# Shaping a minibinder against PqqD

The target was the coenzyme PQQ biosynthesis protein PqqD from Kitasatospora: MGGAWGTADGPWVGRGSPAHPIGWRLRTGVRLTEDGACDPPVLLHPEGVLLLNERSAAVLRLCDGSRGAGAITAALSAEFAEVAAEQVLAFLAGIAEQGLIEGVCLGERGGG

The starting design was a 91-residue minibinder: KSKFKLPPQYRMRMSDAKELYKKNEPKFKELLKEIESEEDIGKFMSSFVEADEDDKELRRMARKIFGTDDTETVYNLIILLILLLRARRNQ

The site centred on an exposed target strand, Gly48 to Leu51, which paired with a short binder strand. On one side, binder helices covered the target's Pro40, Val42, Val49 and Leu51, next to its acidic Asp39. On the other, the binder's N-terminal loop lay across target helices bearing Arg55, Gln87 and Phe91.

All structures and outcomes here came from comparing computed models, and none was measured. Each mutant was built on the best design so far, called the template, and judged against it.

## 1. Positions 43 and 45

The mutant with arginine in place of Lys43 and asparagine in place of Met45 showed a large loss in predicted affinity. Met45 had rested on the target's Pro40, while Lys43 only grazed target Cys38. The mutant could not be placed reliably. Losing a hydrophobic partner for the proline seemed the likelier cause, though the mutations were not separated.

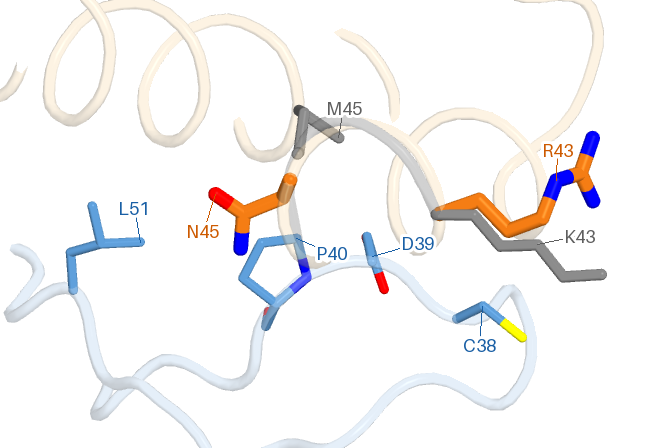
Asparagine in place of Met45 and arginine in place of Lys43, overlaid on the earlier pose, with old side chains gray, new ones orange, and target Cys38, Asp39, Pro40 and Leu51 blue. Dashes in these pictures mark polar contacts in a single prediction; only those that persist from model to model count as bonds in the text.

## 2. Positions 2 and 46

As I read it, asparagine in place of both Ser2 and Ser46 was a gain for predicted binding. Position 2 kept its backbone hydrogen bond with target Ala81. Ser46 had hardly reached the target, whereas the longer Asn46 bonded to the backbone of target Cys38 and leaned on Pro40, plausibly explaining the gain. This mutant became the template.

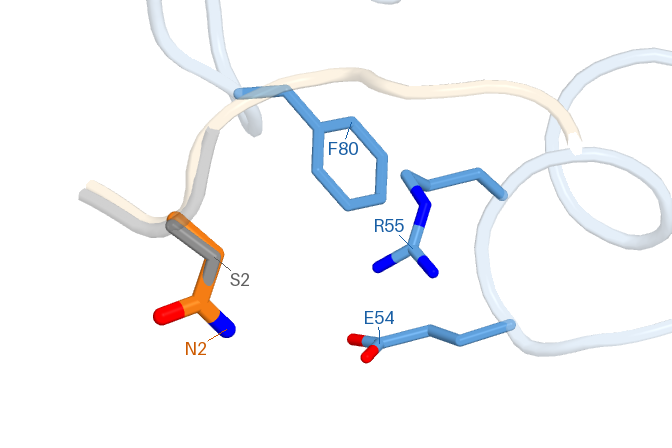
Asparagine in place of Ser2, with target Glu54, Arg55 and Phe80.

## 3. Positions 5, 6, 9 and 50

Against the template, proline in place of Lys5, isoleucine in place of Leu6, valine in place of Gln9 and asparagine in place of Glu50 won on predicted binding. Pro5 lay against target Arg55, and Ile6 kept only target Gln87 from leucine's wider footprint. Val9 gave up a hydrogen bond to target Gln98 and settled against Leu50 and Phe91, a suitably greasy patch. Asn50 traded a salt bridge with target Arg55 for a bond to the backbone of Glu54, perhaps also easing repulsion from that acid. None could be credited alone, and all were carried forward.

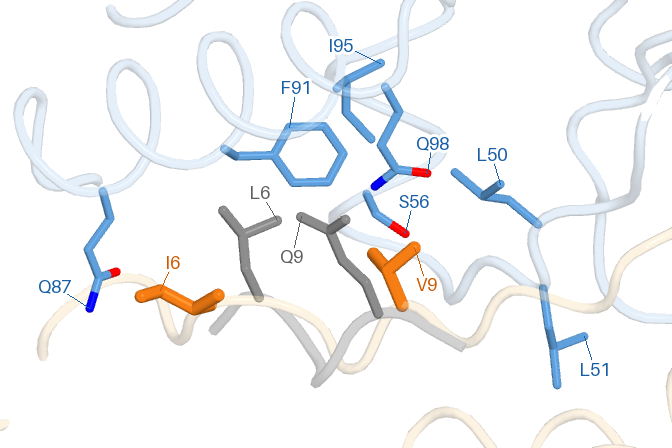
Valine in place of Gln9 and isoleucine in place of Leu6, with target Leu50, Gln87, Phe91 and Gln98.

## 4. Positions 50 and 79

The outcome of aspartate in place of Asn50 and methionine in place of Ile79 was a large loss of predicted binding. No dependable complex emerged. Aspartate would have returned negative charge near target Glu54, and flexible methionine may have fitted target Val49 and Leu51 less snugly than isoleucine had.

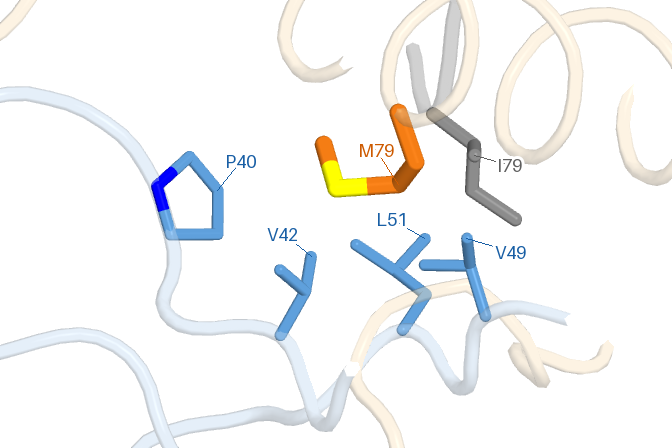
Methionine in place of Ile79, overlaid on the earlier pose, with target Val49 and Leu51.

## 5. Positions 5 and 14

The mutant with glutamine in place of Pro5 and asparagine in place of Met14 showed essentially unchanged predicted affinity. Gln5 met target Arg55 through a backbone hydrogen bond instead of packing. Asn14 lost methionine's contact with target Gly48 and Val49, but kept the backbone bond with Glu47 and added a bond to the Pro46 backbone. The exchanges apparently balanced, and the template stayed.

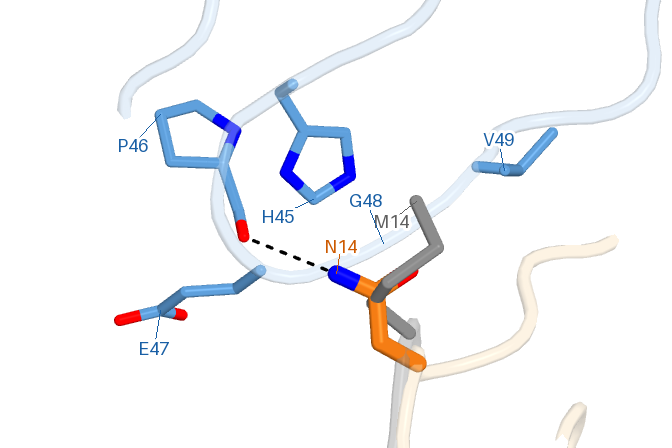
Asparagine in place of Met14, with target Pro46, Glu47, Gly48 and Val49.

## 6. Positions 50 and 83

To my eye, arginine in place of Asn50 and tyrosine in place of Leu83 were a heavy loss for modelled binding. With no trustworthy pose, I could only infer why. Arginine would have brought positive charge near target Arg55, and tyrosine may have been too bulky where leucine had met target Val49.

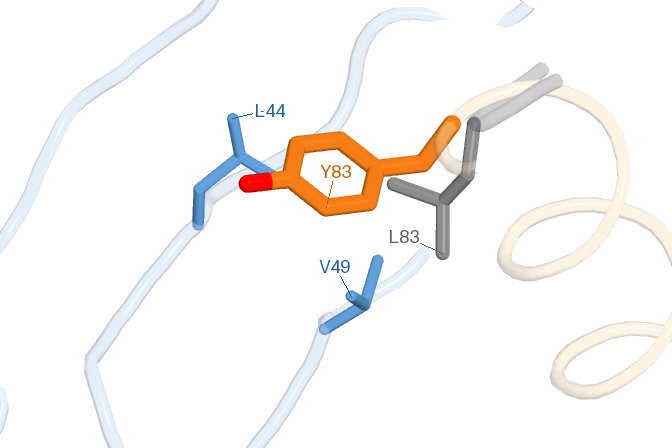
Tyrosine in place of Leu83, with target Leu44 and Val49.

## 7. Positions 14 and 78

Against the template, valine in place of both Met14 and Ile78 lost on predicted binding. Val14 kept the backbone bond with target Glu47 but packed there instead of on Gly48 and Val49. Val78 still touched target Leu51. Elsewhere, binder Val9 left target Phe91, although binder Arg11 gained a bond to target Gln98. The shorter side chains may have loosened the packing.

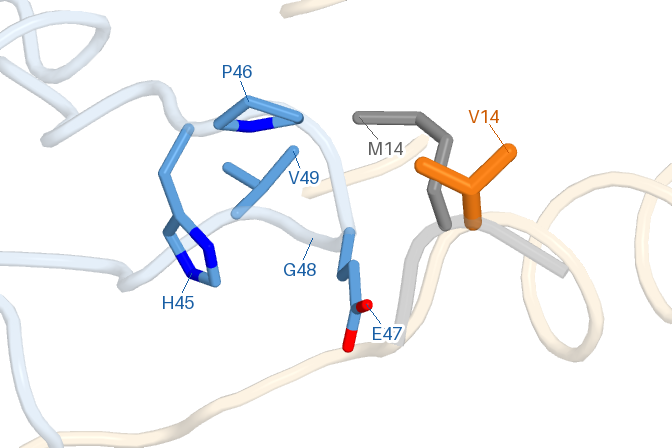
Valine in place of Met14, with target Glu47, Gly48 and Val49.

## 8. Positions 50 and 82

The outcome of alanine in place of Asn50 and arginine in place of Ile82 was a steep fall in predicted binding, with no reliable placement. Alanine could not supply asparagine's side-chain bond to the backbone of target Glu54. Arginine would have put a charge where isoleucine had covered target Pro40 and Val42, probably a poor match.

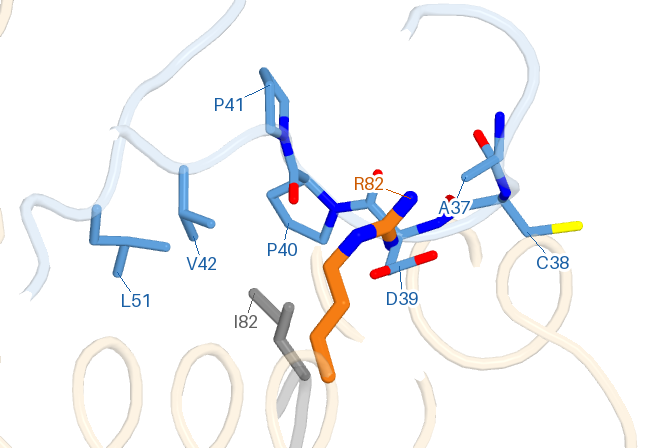
Arginine in place of Ile82, overlaid on the earlier pose, with target Asp39, Pro40 and Val42.

## 9. Positions 83 and 89

The mutant with glutamine in place of Leu83 and leucine in place of Arg89 showed a large drop in computed affinity. Its pose was uncertain, but both mutations ran against the local chemistry: a polar amide replaced a hydrophobic partner of target Val49, and leucine could not keep the salt bridge to target Asp39.

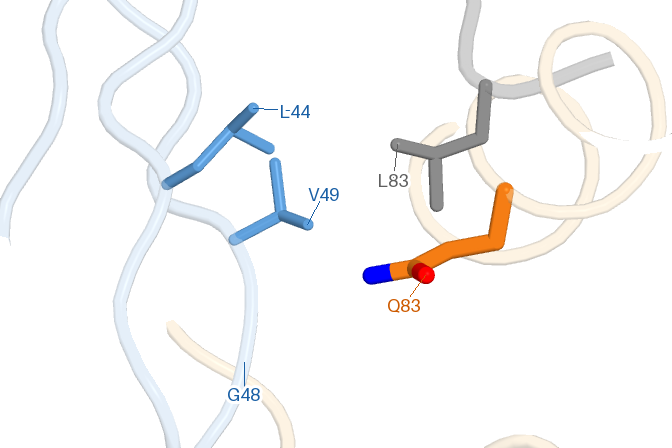
Glutamine in place of Leu83, with target Leu44, Gly48 and Val49.

## 10. Positions 6, 10, 35 and 42

As I saw it, leucine in place of Ile6, glutamine in place of Tyr10, proline in place of Ile35 and isoleucine in place of Gly42 were a severe loss for predicted binding. No convincing pose resulted, and the old contacts explained little. Leucine had occupied position 6 originally, and Tyr10 had held target Leu51 through its backbone. Ile35 had no stable target contact and Gly42 only skimmed target Cys38 and Asp39, so I suspected a disturbed fold or crowding.

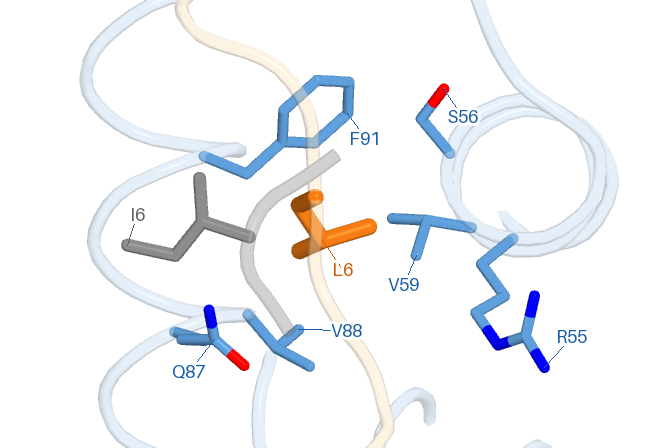
Leucine in place of Ile6, with target Arg55, Gln87 and Phe91.

## 11. Positions 6, 7, 43 and 52

Against the template, leucine in place of Ile6, glutamine in place of Pro7, arginine in place of Lys43 and leucine in place of Asp52 lost badly on predicted binding. Leu6 reached target Phe91 and Gln7 met target Asn53, while Arg43 made no lasting contact. Leu52 exchanged a salt bridge with target Arg55 for packing on Leu51 and Asn53. Binder Asn46 let go of target Cys38 and Pro40, and binder Val49 left target Leu51. Those losses apparently outweighed the gains, which included new polar contacts from binder Arg86.

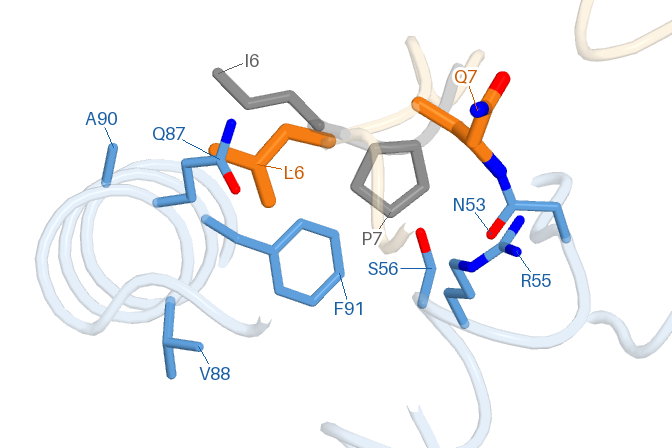
Leucine in place of Ile6 and glutamine in place of Pro7, with target Asn53, Arg55, Gln87 and Phe91.

## 12. Positions 5, 11, 75 and 78

The outcome of asparagine in place of Pro5, aspartate in place of Arg11, phenylalanine in place of Tyr75 and valine in place of Ile78 was a large loss of modelled binding. The complex was left unresolved. On the target, Pro5 had touched Arg55, Arg11 had lain along Leu50, and the others had met Leu51. A short acid at position 11, near target Glu47, was my main suspect, though unproven.

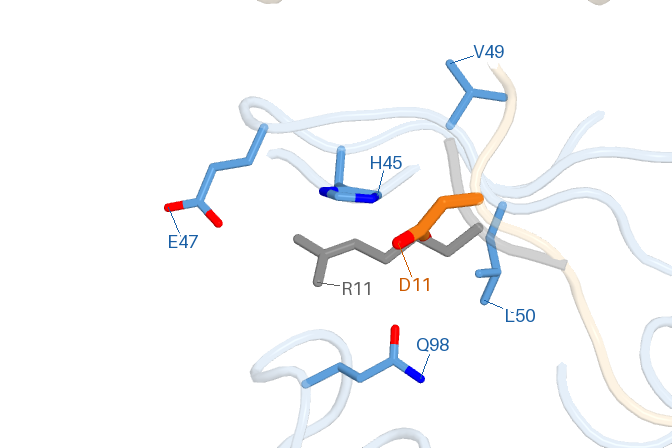
Aspartate in place of Arg11, with target Glu47, Leu50 and Gln98.

## 13. Positions 10 and 75

The mutant with glutamine in place of Tyr10 and lysine in place of Tyr75 showed a gain in predicted affinity. Gln10 preserved the backbone pairing with target Leu51, and Lys75 still packed against that leucine, presumably through its aliphatic stem. Binder Asn50 lost its packing on target Asn53. The contacts did not explain the gain, but both mutations entered the template.

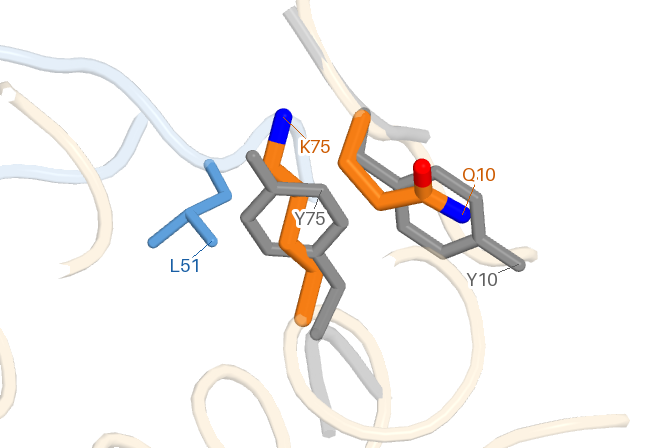
Glutamine in place of Tyr10 and lysine in place of Tyr75, with target Leu51.

## 14. Positions 1, 46, 50 and 82

In my reading, asparagine in place of Lys1, aspartate in place of Asn46, serine in place of Asn50 and phenylalanine in place of Ile82 were a major loss for predicted binding. No credible pose remained. On the target, Lys1 had contacted Ser77 and Glu79 to Ala81, the asparagines had bonded to the backbones of Cys38 and Glu54, and Ile82 had covered Pro40 and Val42. Asp46 looked especially awkward, lacking a side-chain donor and sitting near target Asp39.

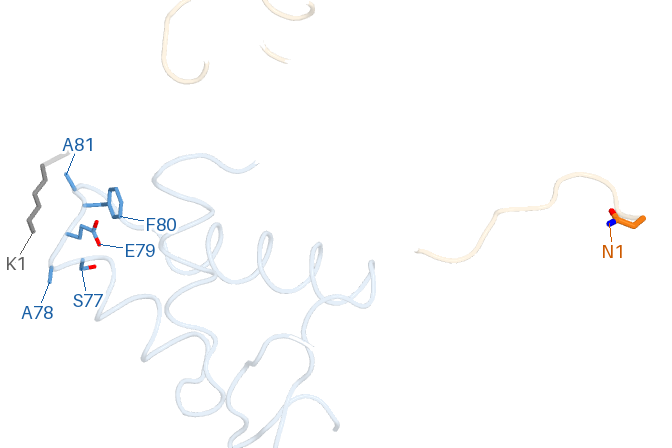
Asparagine in place of Lys1, overlaid on the earlier pose, with target Ser77 to Ala81.

## 15. Positions 7 and 17

Against the template, lysine in place of Pro7 and valine in place of Ala17 won on predicted binding. Pro7 had rested on target Asn53, whereas Lys7 made a backbone hydrogen bond to target Ser56. Val17 only brushed target Val49. Binder Ile6 picked up target Gln87 and binder Pro8 gained target Leu50 and Phe91, while binder Lys3 and Phe4 shed contacts. Removing proline's constraint may have let the loop reseat. Both mutations were kept.

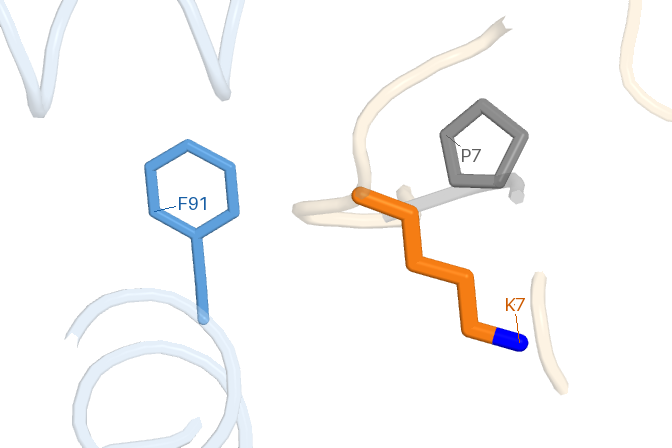
Lysine in place of Pro7, with the old binder overlaid on the new pose beside target Phe91.

## 16. Positions 11, 13, 79 and 86

The outcome of glutamine in place of both Arg11 and Arg86, glutamate in place of Arg13 and phenylalanine in place of Ile79 was a sharp loss of predicted binding, without a reliable pose. Arg11 had packed against target Leu50 and Gln98, Arg86 had paired with target Asp39, and Arg13 had grazed target Glu47. Stripping positive charge near these acids probably hurt, and phenylalanine may have crowded target Val49 and Leu51.

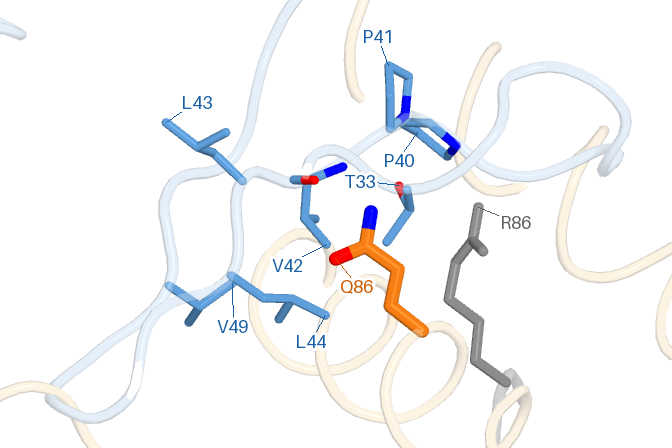
Glutamine in place of Arg86, overlaid on the earlier pose, with target Thr33, Pro40, Val42 and Leu44.

## 17. Positions 10 and 58

The mutant with tyrosine in place of Gln10 and valine in place of Leu58 showed a loss in predicted affinity. The contacts offered no reason: position 10 held target Leu51 as before, and position 58 stayed off the interface. Either glutamine suited the strand better or valine weakened the binder's own packing.

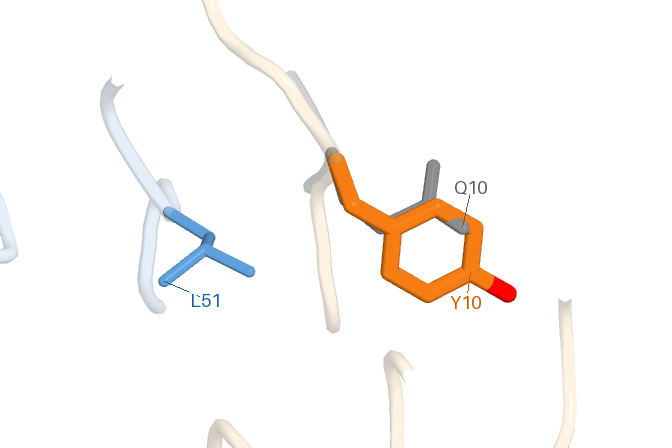
Tyrosine in place of Gln10, with target Leu51.

## 18. Positions 13 and 82

The way I saw it, serine in place of Arg13 and phenylalanine in place of Ile82 were a non-event for predicted binding. Position 13 remained marginal, and Phe82 kept target Asp39, Pro40 and Val42 while adding Thr33. Binder Asn46, however, lost its bond to target Cys38. This tolerance suggested that Phe82 alone had not sunk mutant 14. The template stayed.

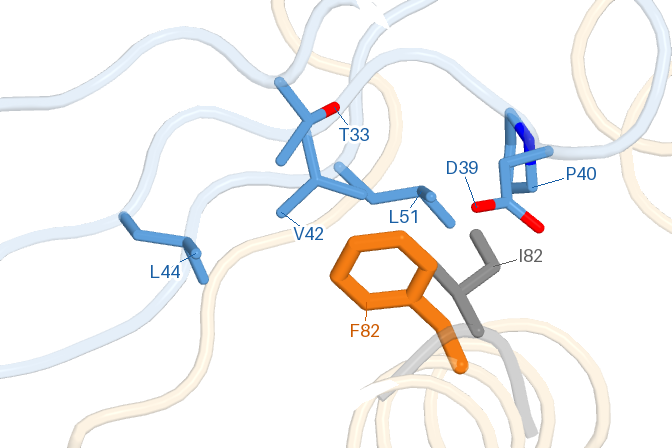
Phenylalanine in place of Ile82, with target Thr33, Asp39, Pro40 and Val42.

## The resulting design

The best design was mutant 15, which also carried the mutations of mutants 2, 3 and 13: KNKFPIKPVQRMRMSDVKELYKKNEPKFKELLKEIESEEDIGKFMNSFVNADEDDKELRRMARKIFGTDDTETVKNLIILLILLLRARRNQ

It was predicted to bind far better than the starting design, with a confidently modelled interface.

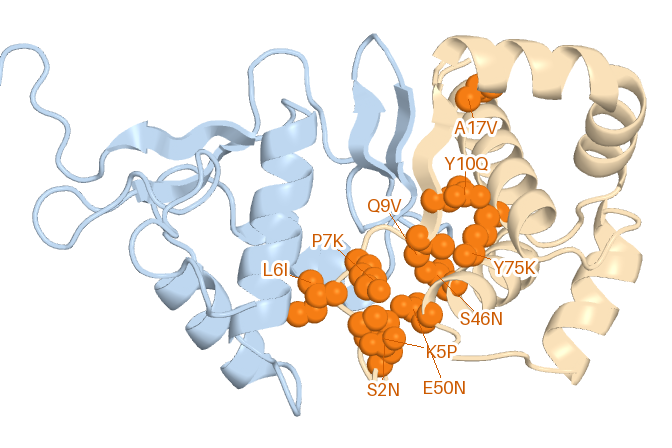
The final complex, with the target pale blue, the binder pale orange and side chains that differ from the start as orange spheres.

## What this target wants from a binder

The predictions favored backbone pairing from binder positions 9, 10, 12 and 14 to target Leu51, Val49 and Glu47, surrounded by hydrophobic packing. Binder Met45, Val49, Ile78, Ile79 and Ile82 covered the target's Pro40, Val42, Val49 and Leu51, with phenylalanine tolerated at 82. In the binder's loop, the favored arrangement set Ile6 and Pro8 against target Phe91, with lysine rather than proline between them.

At the rim, the models favored neutral amides at binder positions 46 and 50 to bond with the target backbone, arginines at 86 and 89 facing target Asp39, and Arg11 along target Leu50. They disfavored mutants with polar or charged residues at binder positions 45, 82 or 83, acids at 11, 46 or 50, replacements for Ile79, or loss of the arginines facing target Asp39. Because every mutant combined mutations, these preferences remained inferences about individual positions.